The target is a DUF7344 domain-containing protein from Haloferacaceae.

Target sequence: MAAQGHSGTNRNRVQRVQDVLGDPRRRRVLRELADLPTEQVDFETLADRVAQTAPTDRERLASDLHHIHLPKLADLGVITYDAKHRTITHHTCRVADVLALASEALEHTR

Starting antibody Fv (heavy chain H: and light chain L:, each numbered sequentially): VH: QVQLQQSRAELARPGASVKMSCKASGYTFTDHYMQWVKQRPGQALEWIGYINLGNGFTKNNQKFKDKATLTADKSSSTAYMQLSSLTSDDSAVYYCARQNNRYDYWGQGTTLTVSS VL: DIVLTQSPAILSVTPGDSVSLSCRASQSVYRSLHWYQQRSHESPRLLITYASNLASGIPSRFSGNGSGTDFTLNINSVETEDFGMYFCQQSASAPVTFGGGTKLEIK

The two are predicted to dock like this:
Amino acid sequence: MAAQGHSGTNRNRVQRVQDVLGDPRRRRVLRELADLPTEQVDFETLADRVAQTAPTDRERLASDLHHIHLPKLADLGVITYDAKHRTITHHTCRVADVLALASEALEHTR
Amino acid sequence: QVQLQQSRAELARPGASVKMSCKASGYTFTDHYMQWVKQRPGQALEWIGYINLGNGFTKNNQKFKDKATLTADKSSSTAYMQLSSLTSDDSAVYYCARQNNRYDYWGQGTTLTVSS
Amino acid sequence: DIVLTQSPAILSVTPGDSVSLSCRASQSVYRSLHWYQQRSHESPRLLITYASNLASGIPSRFSGNGSGTDFTLNINSVETEDFGMYFCQQSASAPVTFGGGTKLEIK
Repeated sequence: MAAQGHSGTNRNRVQRVQDVLGDPRRRRVLRELADLPTEQVDFETLADRVAQTAPTDRERLASDLHHIHLPKLADLGVITYDAKHRTITHHTCRVADVLALASEALEHTR
Repeated sequence: QVQLQQSRAELARPGASVKMSCKASGYTFTDHYMQWVKQRPGQALEWIGYINLGNGFTKNNQKFKDKATLTADKSSSTAYMQLSSLTSDDSAVYYCARQNNRYDYWGQGTTLTVSS
Repeated sequence: DIVLTQSPAILSVTPGDSVSLSCRASQSVYRSLHWYQQRSHESPRLLITYASNLASGIPSRFSGNGSGTDFTLNINSVETEDFGMYFCQQSASAPVTFGGGTKLEIK
């Protein structure tokens, strides 16, 4: 890693990861997905699991998941959100890659 | 066409270990979980656990944590399950399986018989 | 662990009858309840996902409903190929658990 220099592309990817995963609500979604026994889950189950540990109104939380959090996680490539069938697929390999980039960046910027 | 081909039937003695395989074809192996399930004759299916084929992460039913070890070989698109310290209670048919919202794929099952 | 209780254990019917199979969960599984068929000496086959979604290639005489703890699989006009075992399975929480099954047999 000492041979890897910073590039504008690498810095931009790290910034996107930090912007999306800096929100504790989105990190909670990923933790709940990781705890499930299947790679795919229905929206209502995910929403109820996240709501169990959040002080947010269930309807507001579901609206935020649908409109904000799941789309942002999908844009990062760590999930697939099929709104028509109301299912979420967790891509854990991509999460590991994304977290590795974030960890490397923090190591070099601190 | 998606296929899960499991290894042939096993006969083993108590105390031994066996390793059975599940070879996947017809889809991208690393994008999915592989589930393992036990079925004793006339009994309900029991979930053993899964392996994430992309990163090797496993999650086992606590009941099987010291019994079953799940591994995978990406280069051969093959998942493995090793059962250790065999007893007669381990005699069963074992399935590998994959499913999503609309489809499921099951191996044909591997029968394990544990007898002295 | 979430216990799934199926009833009845055995259901004897004549082809053409319509039947309902019950699955009850010991705690809410939301809609993460799935139904499988298993004929003698065969692997399980998915019928219904998430309580009510018909799997690909499954005839429309099969349907499912329910949420929370009470779920039903319906078979409208049973055909001879439908005899065998039926299992429910939950995926809401690890460990994944299955019901004990309902045997659908010819009367």

All structures and outcomes here are computed predictions, and none has been tested by experiment.

## Trial 1

Can the H:N100L + L:R31G + L:S32L + L:A92P variant out-bind the parent, here the starting design? No, it is predicted to fall far short.

In the parent, L:Ser32 in CDR-L1 hydrogen-bonds to target Asp42 and Thr45, and the L:Ala92 backbone to target Arg49. H:Asn100 and L:Arg31 only graze the target. Leucine lacks serine's hydroxyl and proline constrains the backbone, so either could be costly. The variant cannot be placed reliably, and no single replacement can be blamed.

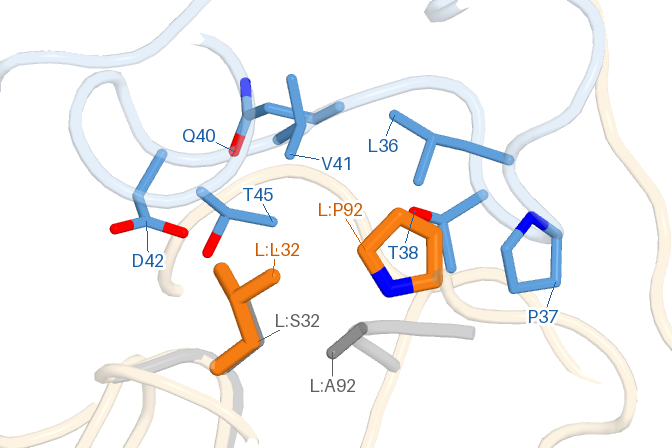
L:S32L and L:A92P are laid onto the parent's pose near target Pro37, Asp42 and Thr45, with old side chains gray, new ones orange and target residues blue. Each close-up shows one of several predicted models, with close polar atoms joined by dashes; a bond that most other predictions lack is treated as absent in the text.

## Trial 2

Does H:Y33H + H:N100H + L:Y30V + L:S93D leave the target more firmly bound than the parent does? No, less firmly, according to the prediction.

In CDR-H1, H:His33 keeps tyrosine's contacts with target Glu39 and adds a hydrogen bond to Thr92, but stops packing against Thr38. The smaller L:Val30 trades target Asp48 for Glu44, while H:His100 and L:Asp93 contribute little contact. Elsewhere, H:Gln35 and H:Trp47 lose hold of target Pro37, which may help explain the combined result. The parent stays.

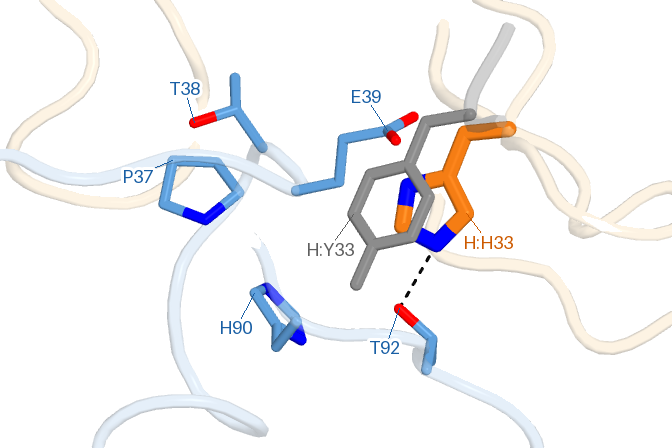
H:Y33H is shown with target Thr38, Glu39 and Thr92.

## Trial 3

Is L:S32R likely to strengthen binding? No, it probably weakens it greatly, going by the model.

Arginine looks like a natural partner for target Asp42, yet the model finds no dependable binding arrangement. The likely reason is size: a long side chain may not fit where serine's short hydroxyl reaches Asp42 and Thr45. L:Ser32 stays.

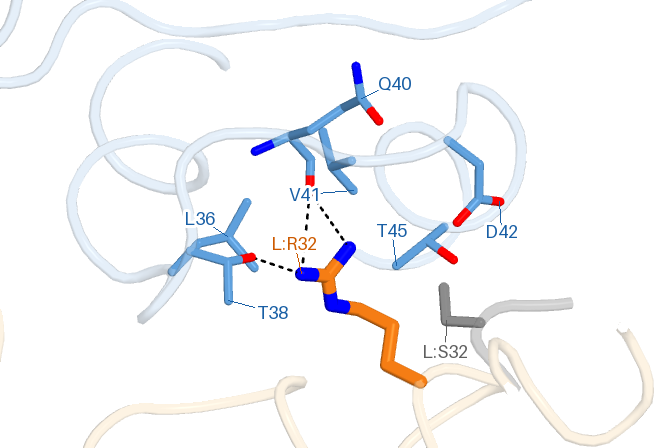
L:S32R is shown with target Val41, Asp42 and Thr45.

## Trial 4

Is the H:Y33S + H:N52R + L:Y30K + L:Y50T variant worse at binding than the parent? Yes, it is predicted to be worse.

H:Arg52 exchanges a hydrogen bond to target Thr92 for a salt bridge with Glu39, and L:Lys30 forms one with Asp48. However, H:Ser33 no longer packs on target Thr38, and L:Thr50 in CDR-L2 loses tyrosine's contacts with Gln40 and Val41. Hydrogen bonds from H:His32 to Glu39 and H:Gln35 to Pro37 also disappear. The new charge pairs apparently cannot repay these losses, and the parent stays.

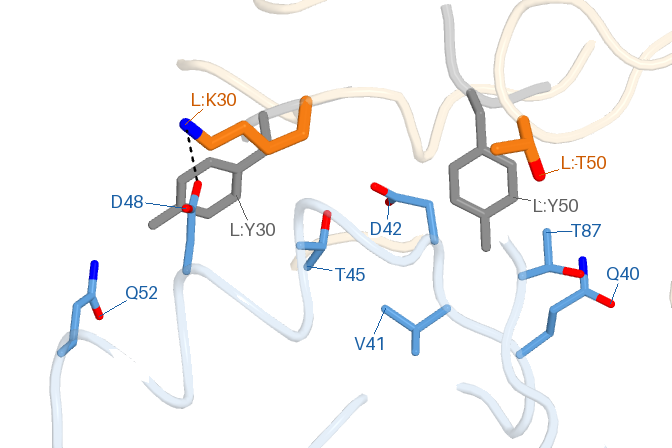
L:Y50T and L:Y30K are shown with target Gln40, Val41, Asp42 and Asp48.

## Trial 5

Does L:A94V make the antibody bind better? No, predicted binding stays about the same.

In CDR-L3, alanine and valine both rest against target Pro37, and H:Tyr33 now touches that ring too. Alanine seems to supply enough nonpolar surface already, and it is kept.

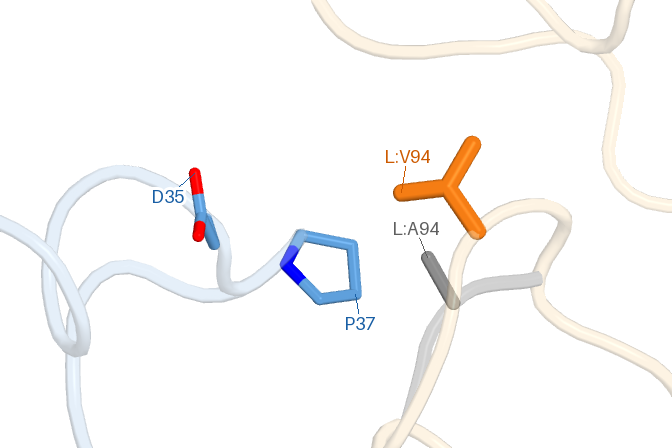
L:A94V is shown with target Asp35 and Pro37.

## Trial 6

Can the L:S91L variant out-bind the parent? No, the prediction is roughly a tie.

L:Ser91 in CDR-L3 only skims target Leu36, Pro37 and Thr38. Leucine reaches far enough to pack on Thr38, and H:Tyr33 gains contact with Thr92, but H:Trp47 leaves Pro37. The gains and loss may cancel, and serine stays.

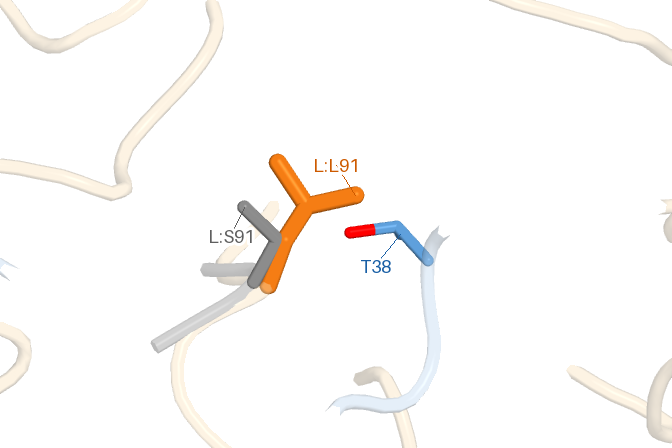
L:S91L is shown with target Thr38.

## Trial 7

Is the target held more firmly with L:R31N? No, it is expected to be held less firmly.

L:Arg31 brushes target Asp42 and Thr45, and asparagine brushes only Asp42. Such faint contacts explain little, though removing a positive charge near an acidic patch could matter. Arginine stays.

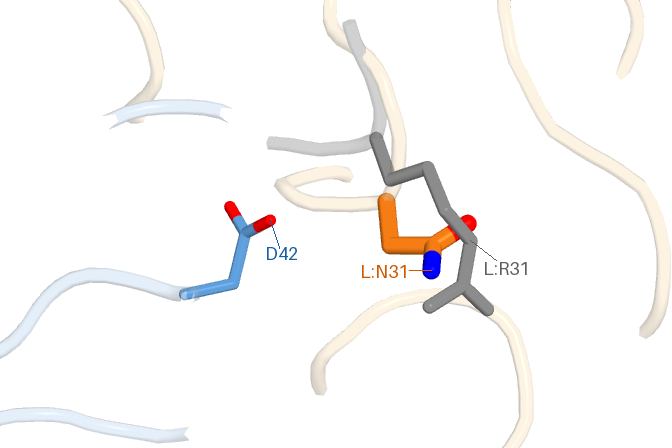
L:R31N is shown with target Asp42.

## Trial 8

Is L:Y30R likely to strengthen binding? No, the model suggests it is about neutral.

L:Tyr30 in CDR-L1 lies against target Thr45 and Asp48. Arginine packs on Glu44 and Asp48 and makes a salt bridge with the latter, but also approaches target Arg58. Repulsion there may offset the attraction, and the replacement is not kept.

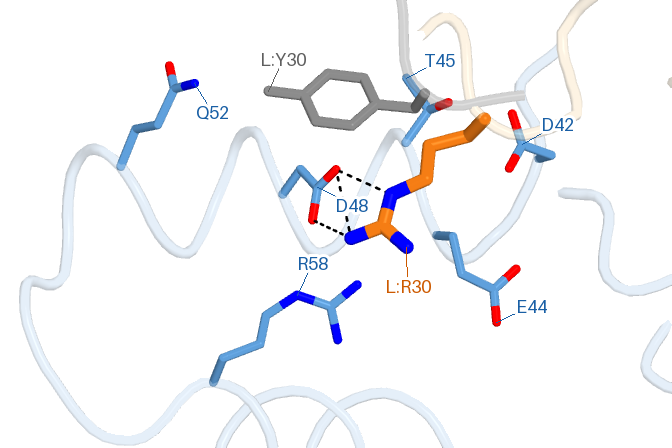
L:Y30R is shown with target Glu44, Asp48 and Arg58.

## Trial 9

Is the L:S32Y variant a worse binder than the parent? Yes, it is predicted to be far worse.

Tyrosine keeps a hydroxyl but carries it on a bulky ring, probably too far out to reproduce serine's bonds to target Asp42 and Thr45. As with leucine and arginine here, no trustworthy complex emerges, which suggests that space is tight. Serine stays.

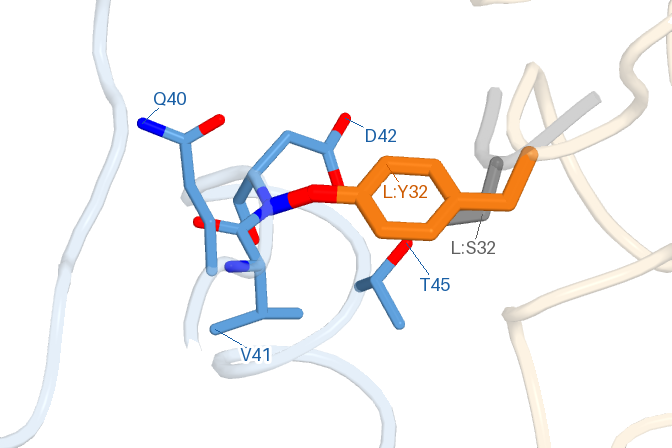
L:S32Y is shown with target Asp42 and Thr45.

## Trial 10

Does H:N100H on its own improve binding? Yes, predicted binding goes up, and this variant becomes the parent.

H:Asn100 in CDR-H3 grazes target Gln40, and histidine only lightly touches Glu39, Gln40 and Thr89. The benefit looks indirect: H:Arg98 gains a salt bridge with Glu39, H:Asn101 a hydrogen bond to Gln40, and H:Tyr33 packing on Pro37. Histidine may settle the loop, a benefit perhaps masked by the accompanying replacements in trial 2.

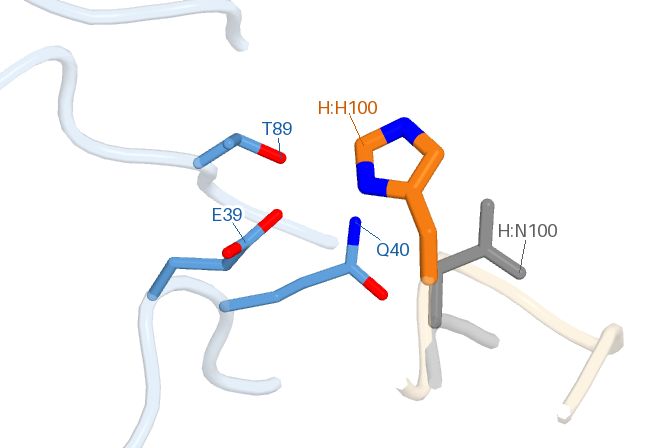
H:N100H is shown with target Glu39, Gln40 and Thr89.

## Trial 11

Can the H:Y33D + H:G54L + L:Y30W + L:R31K variant out-bind the parent? No, it falls far short in the prediction, and the parent stays.

The antibody sits differently on the target. H:Asp33 abandons tyrosine's contacts with target Pro37, Thr38 and Glu39, pairing with Arg49 but lying near the like-charged Asp35. L:Trp30 moves from the Thr45 and Asp48 region to Thr89, while H:Leu54 and L:Lys31 have no lasting contacts. An acid beside Glu39 could disfavor the original pose, though this trial does not isolate it.

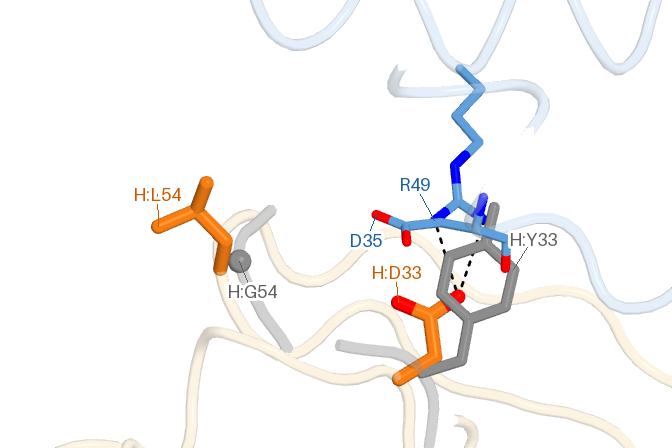
H:Y33D and H:G54L are shown with target Asp35 and Arg49, with the old binder laid onto the new pose.

## Trial 12

Does H:D31Y give a firmer hold on the target? No, the computed hold is less firm.

H:Asp31 in CDR-H1 sits at the fringe of target Glu39 and Cys93. Tyrosine packs on Cys93, but H:Asn101 loses its hydrogen bond to Gln40. The ring may gain its contact by nudging the rest of the interface. Aspartate stays.

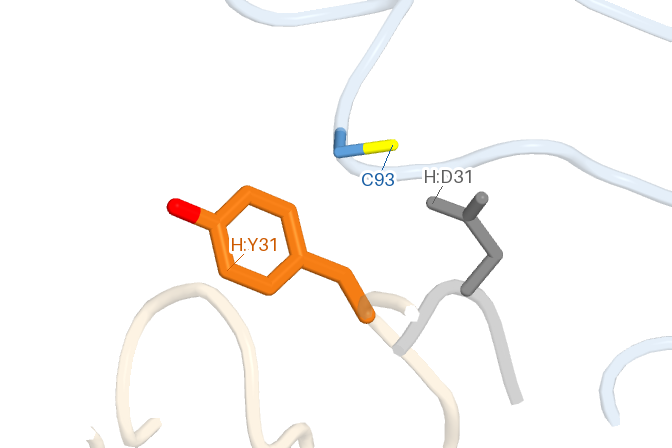
H:D31Y is shown with target Cys93.

## Trial 13

Is L:A94V likely to strengthen binding now that the parent carries H:His100? No, the model indicates that it weakens it.

Both side chains again pack on target Pro37, so the contacts do not explain the drop. A replacement that was neutral in one parent need not be neutral in another. Alanine stays.

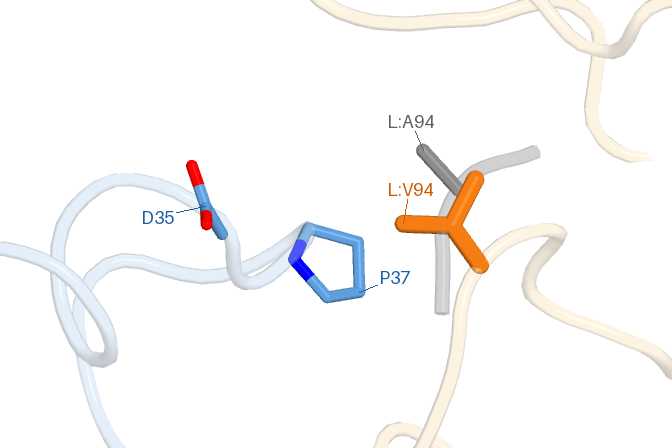
L:A94V is shown in this parent with target Asp35 and Pro37.

## Trial 14

Is the H:Y33R + H:R98Y + L:N53Q + L:S93D variant worse at binding than the parent? No, it is predicted to be better, and all four replacements are carried forward.

H:Arg33 keeps tyrosine's packing on target Thr38 and Glu39 and its backbone bond to Glu39. It gives up Pro37 but adds hydrogen bonds to His90 and the backbones of Leu33, Leu36 and Thr38. Arginine's long reach and several donors suit such a cluster of carbonyls.

L:Asp93, where serine hardly made contact, forms a salt bridge with target Arg49, and L:Gln53 newly reaches target His85. H:Tyr98 forfeits the salt bridge with Glu39, against which H:His32 now packs. The credit belongs to the set as a whole.

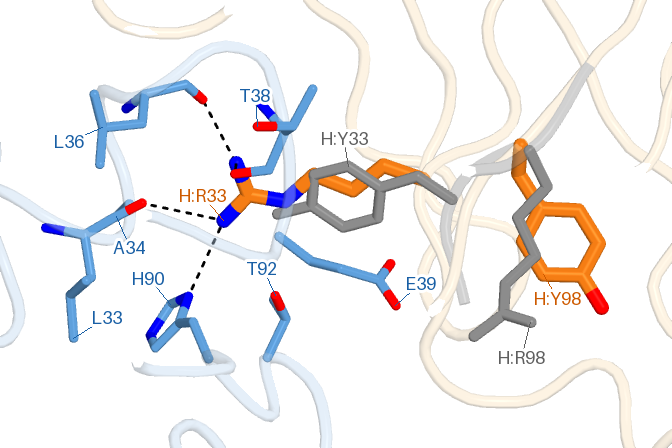
H:Y33R and H:R98Y are shown with target Leu33, Leu36, Thr38, Glu39 and His90.

## Trial 15

Does L:Y30F make the antibody bind better? Yes, modelled binding improves, giving a new parent.

Phenylalanine preserves the packing on target Glu44, Thr45 and Asp48 while dropping tyrosine's hydrogen bond to Asp48. The L:Ala92 backbone regains its bond to target Arg49. The ring appears to matter more than the hydroxyl, whose removal may let the light chain seat better.

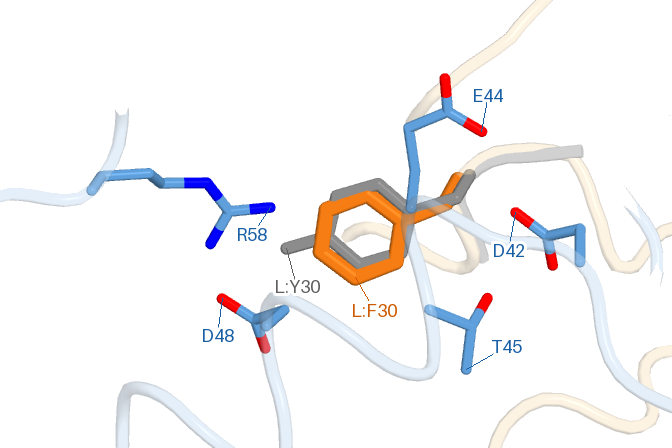
L:Y30F is shown with target Glu44, Thr45 and Asp48.

## Trial 16

Can the H:R33P variant out-bind the parent? No, it is expected to fall far short, so arginine stays.

Proline has neither side-chain donors nor a backbone NH. All of H:Arg33's hydrogen bonds vanish, leaving only packing on target Glu39, and H:Asp31 loses target His91 and Thr92. New contacts from H:Tyr50, H:Asn52 and H:Lys59 apparently cannot compensate.

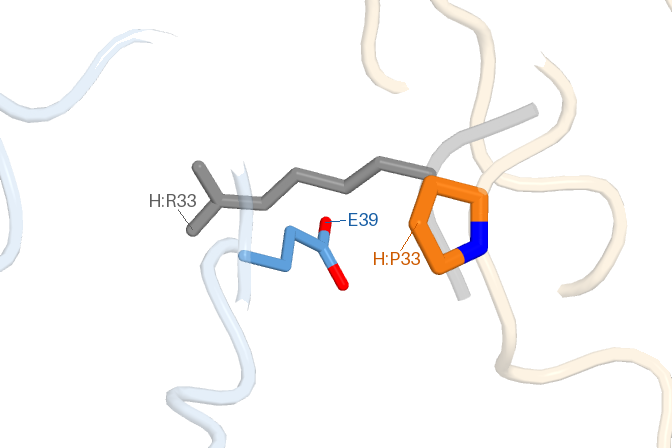
H:R33P is shown with target Glu39, with the old binder laid onto the new pose.

## What the target wants

The best design, from trial 15, carries H:Y33R + H:R98Y + H:N100H + L:Y30F + L:N53Q + L:S93D. It is predicted to bind far better than the start, with a confidently modelled interface.

Final sequence: VH: QVQLQQSRAELARPGASVKMSCKASGYTFTDHRMQWVKQRPGQALEWIGYINLGNGFTKNNQKFKDKATLTADKSSSTAYMQLSSLTSDDSAVYYCAYQHNRYDYWGQGTTLTVSS VL: DIVLTQSPAILSVTPGDSVSLSCRASQSVFRSLHWYQQRSHESPRLLITYASQLASGIPSRFSGNGSGTDFTLNINSVETEDFGMYFCQQSADAPVTFGGGTKLEIK

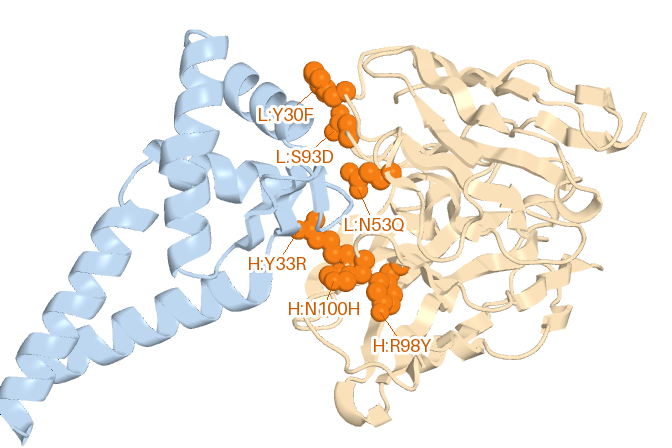
The final complex is shown with the target pale blue, the binder pale orange and side chains that differ from the start as orange spheres.

Around the target's Leu36 to Glu39 loop, the predictions favor a long hydrogen-bond donor, H:Arg33, with H:His32 engaging Glu39. Target Pro37 is cradled by H:Trp47, H:Tyr50, L:Ala94 and L:Val96, and H:Gln35 bonds to its backbone. H:His100 seems to support H:Asn101 at target Gln40, while H:Asp31 meets target His91 to Cys93.

On the light-chain side, they favor small, polar L:Ser32 at target Asp42 and Thr45, a plain aromatic L:Phe30 over Glu44, Thr45 and Asp48, and L:Tyr50 along Gln40 to Asp42. Acidic L:Asp93 complements target Arg49, though its benefit was never isolated.

The predictions argue against bulky residues at L:32, proline at H:33, tyrosine at H:31 and asparagine at L:31, and show no gain from the larger side chains tried at L:91 and L:94. A new salt bridge or packing contact is no guarantee of improvement, especially when existing hydrogen bonds are lost along the way.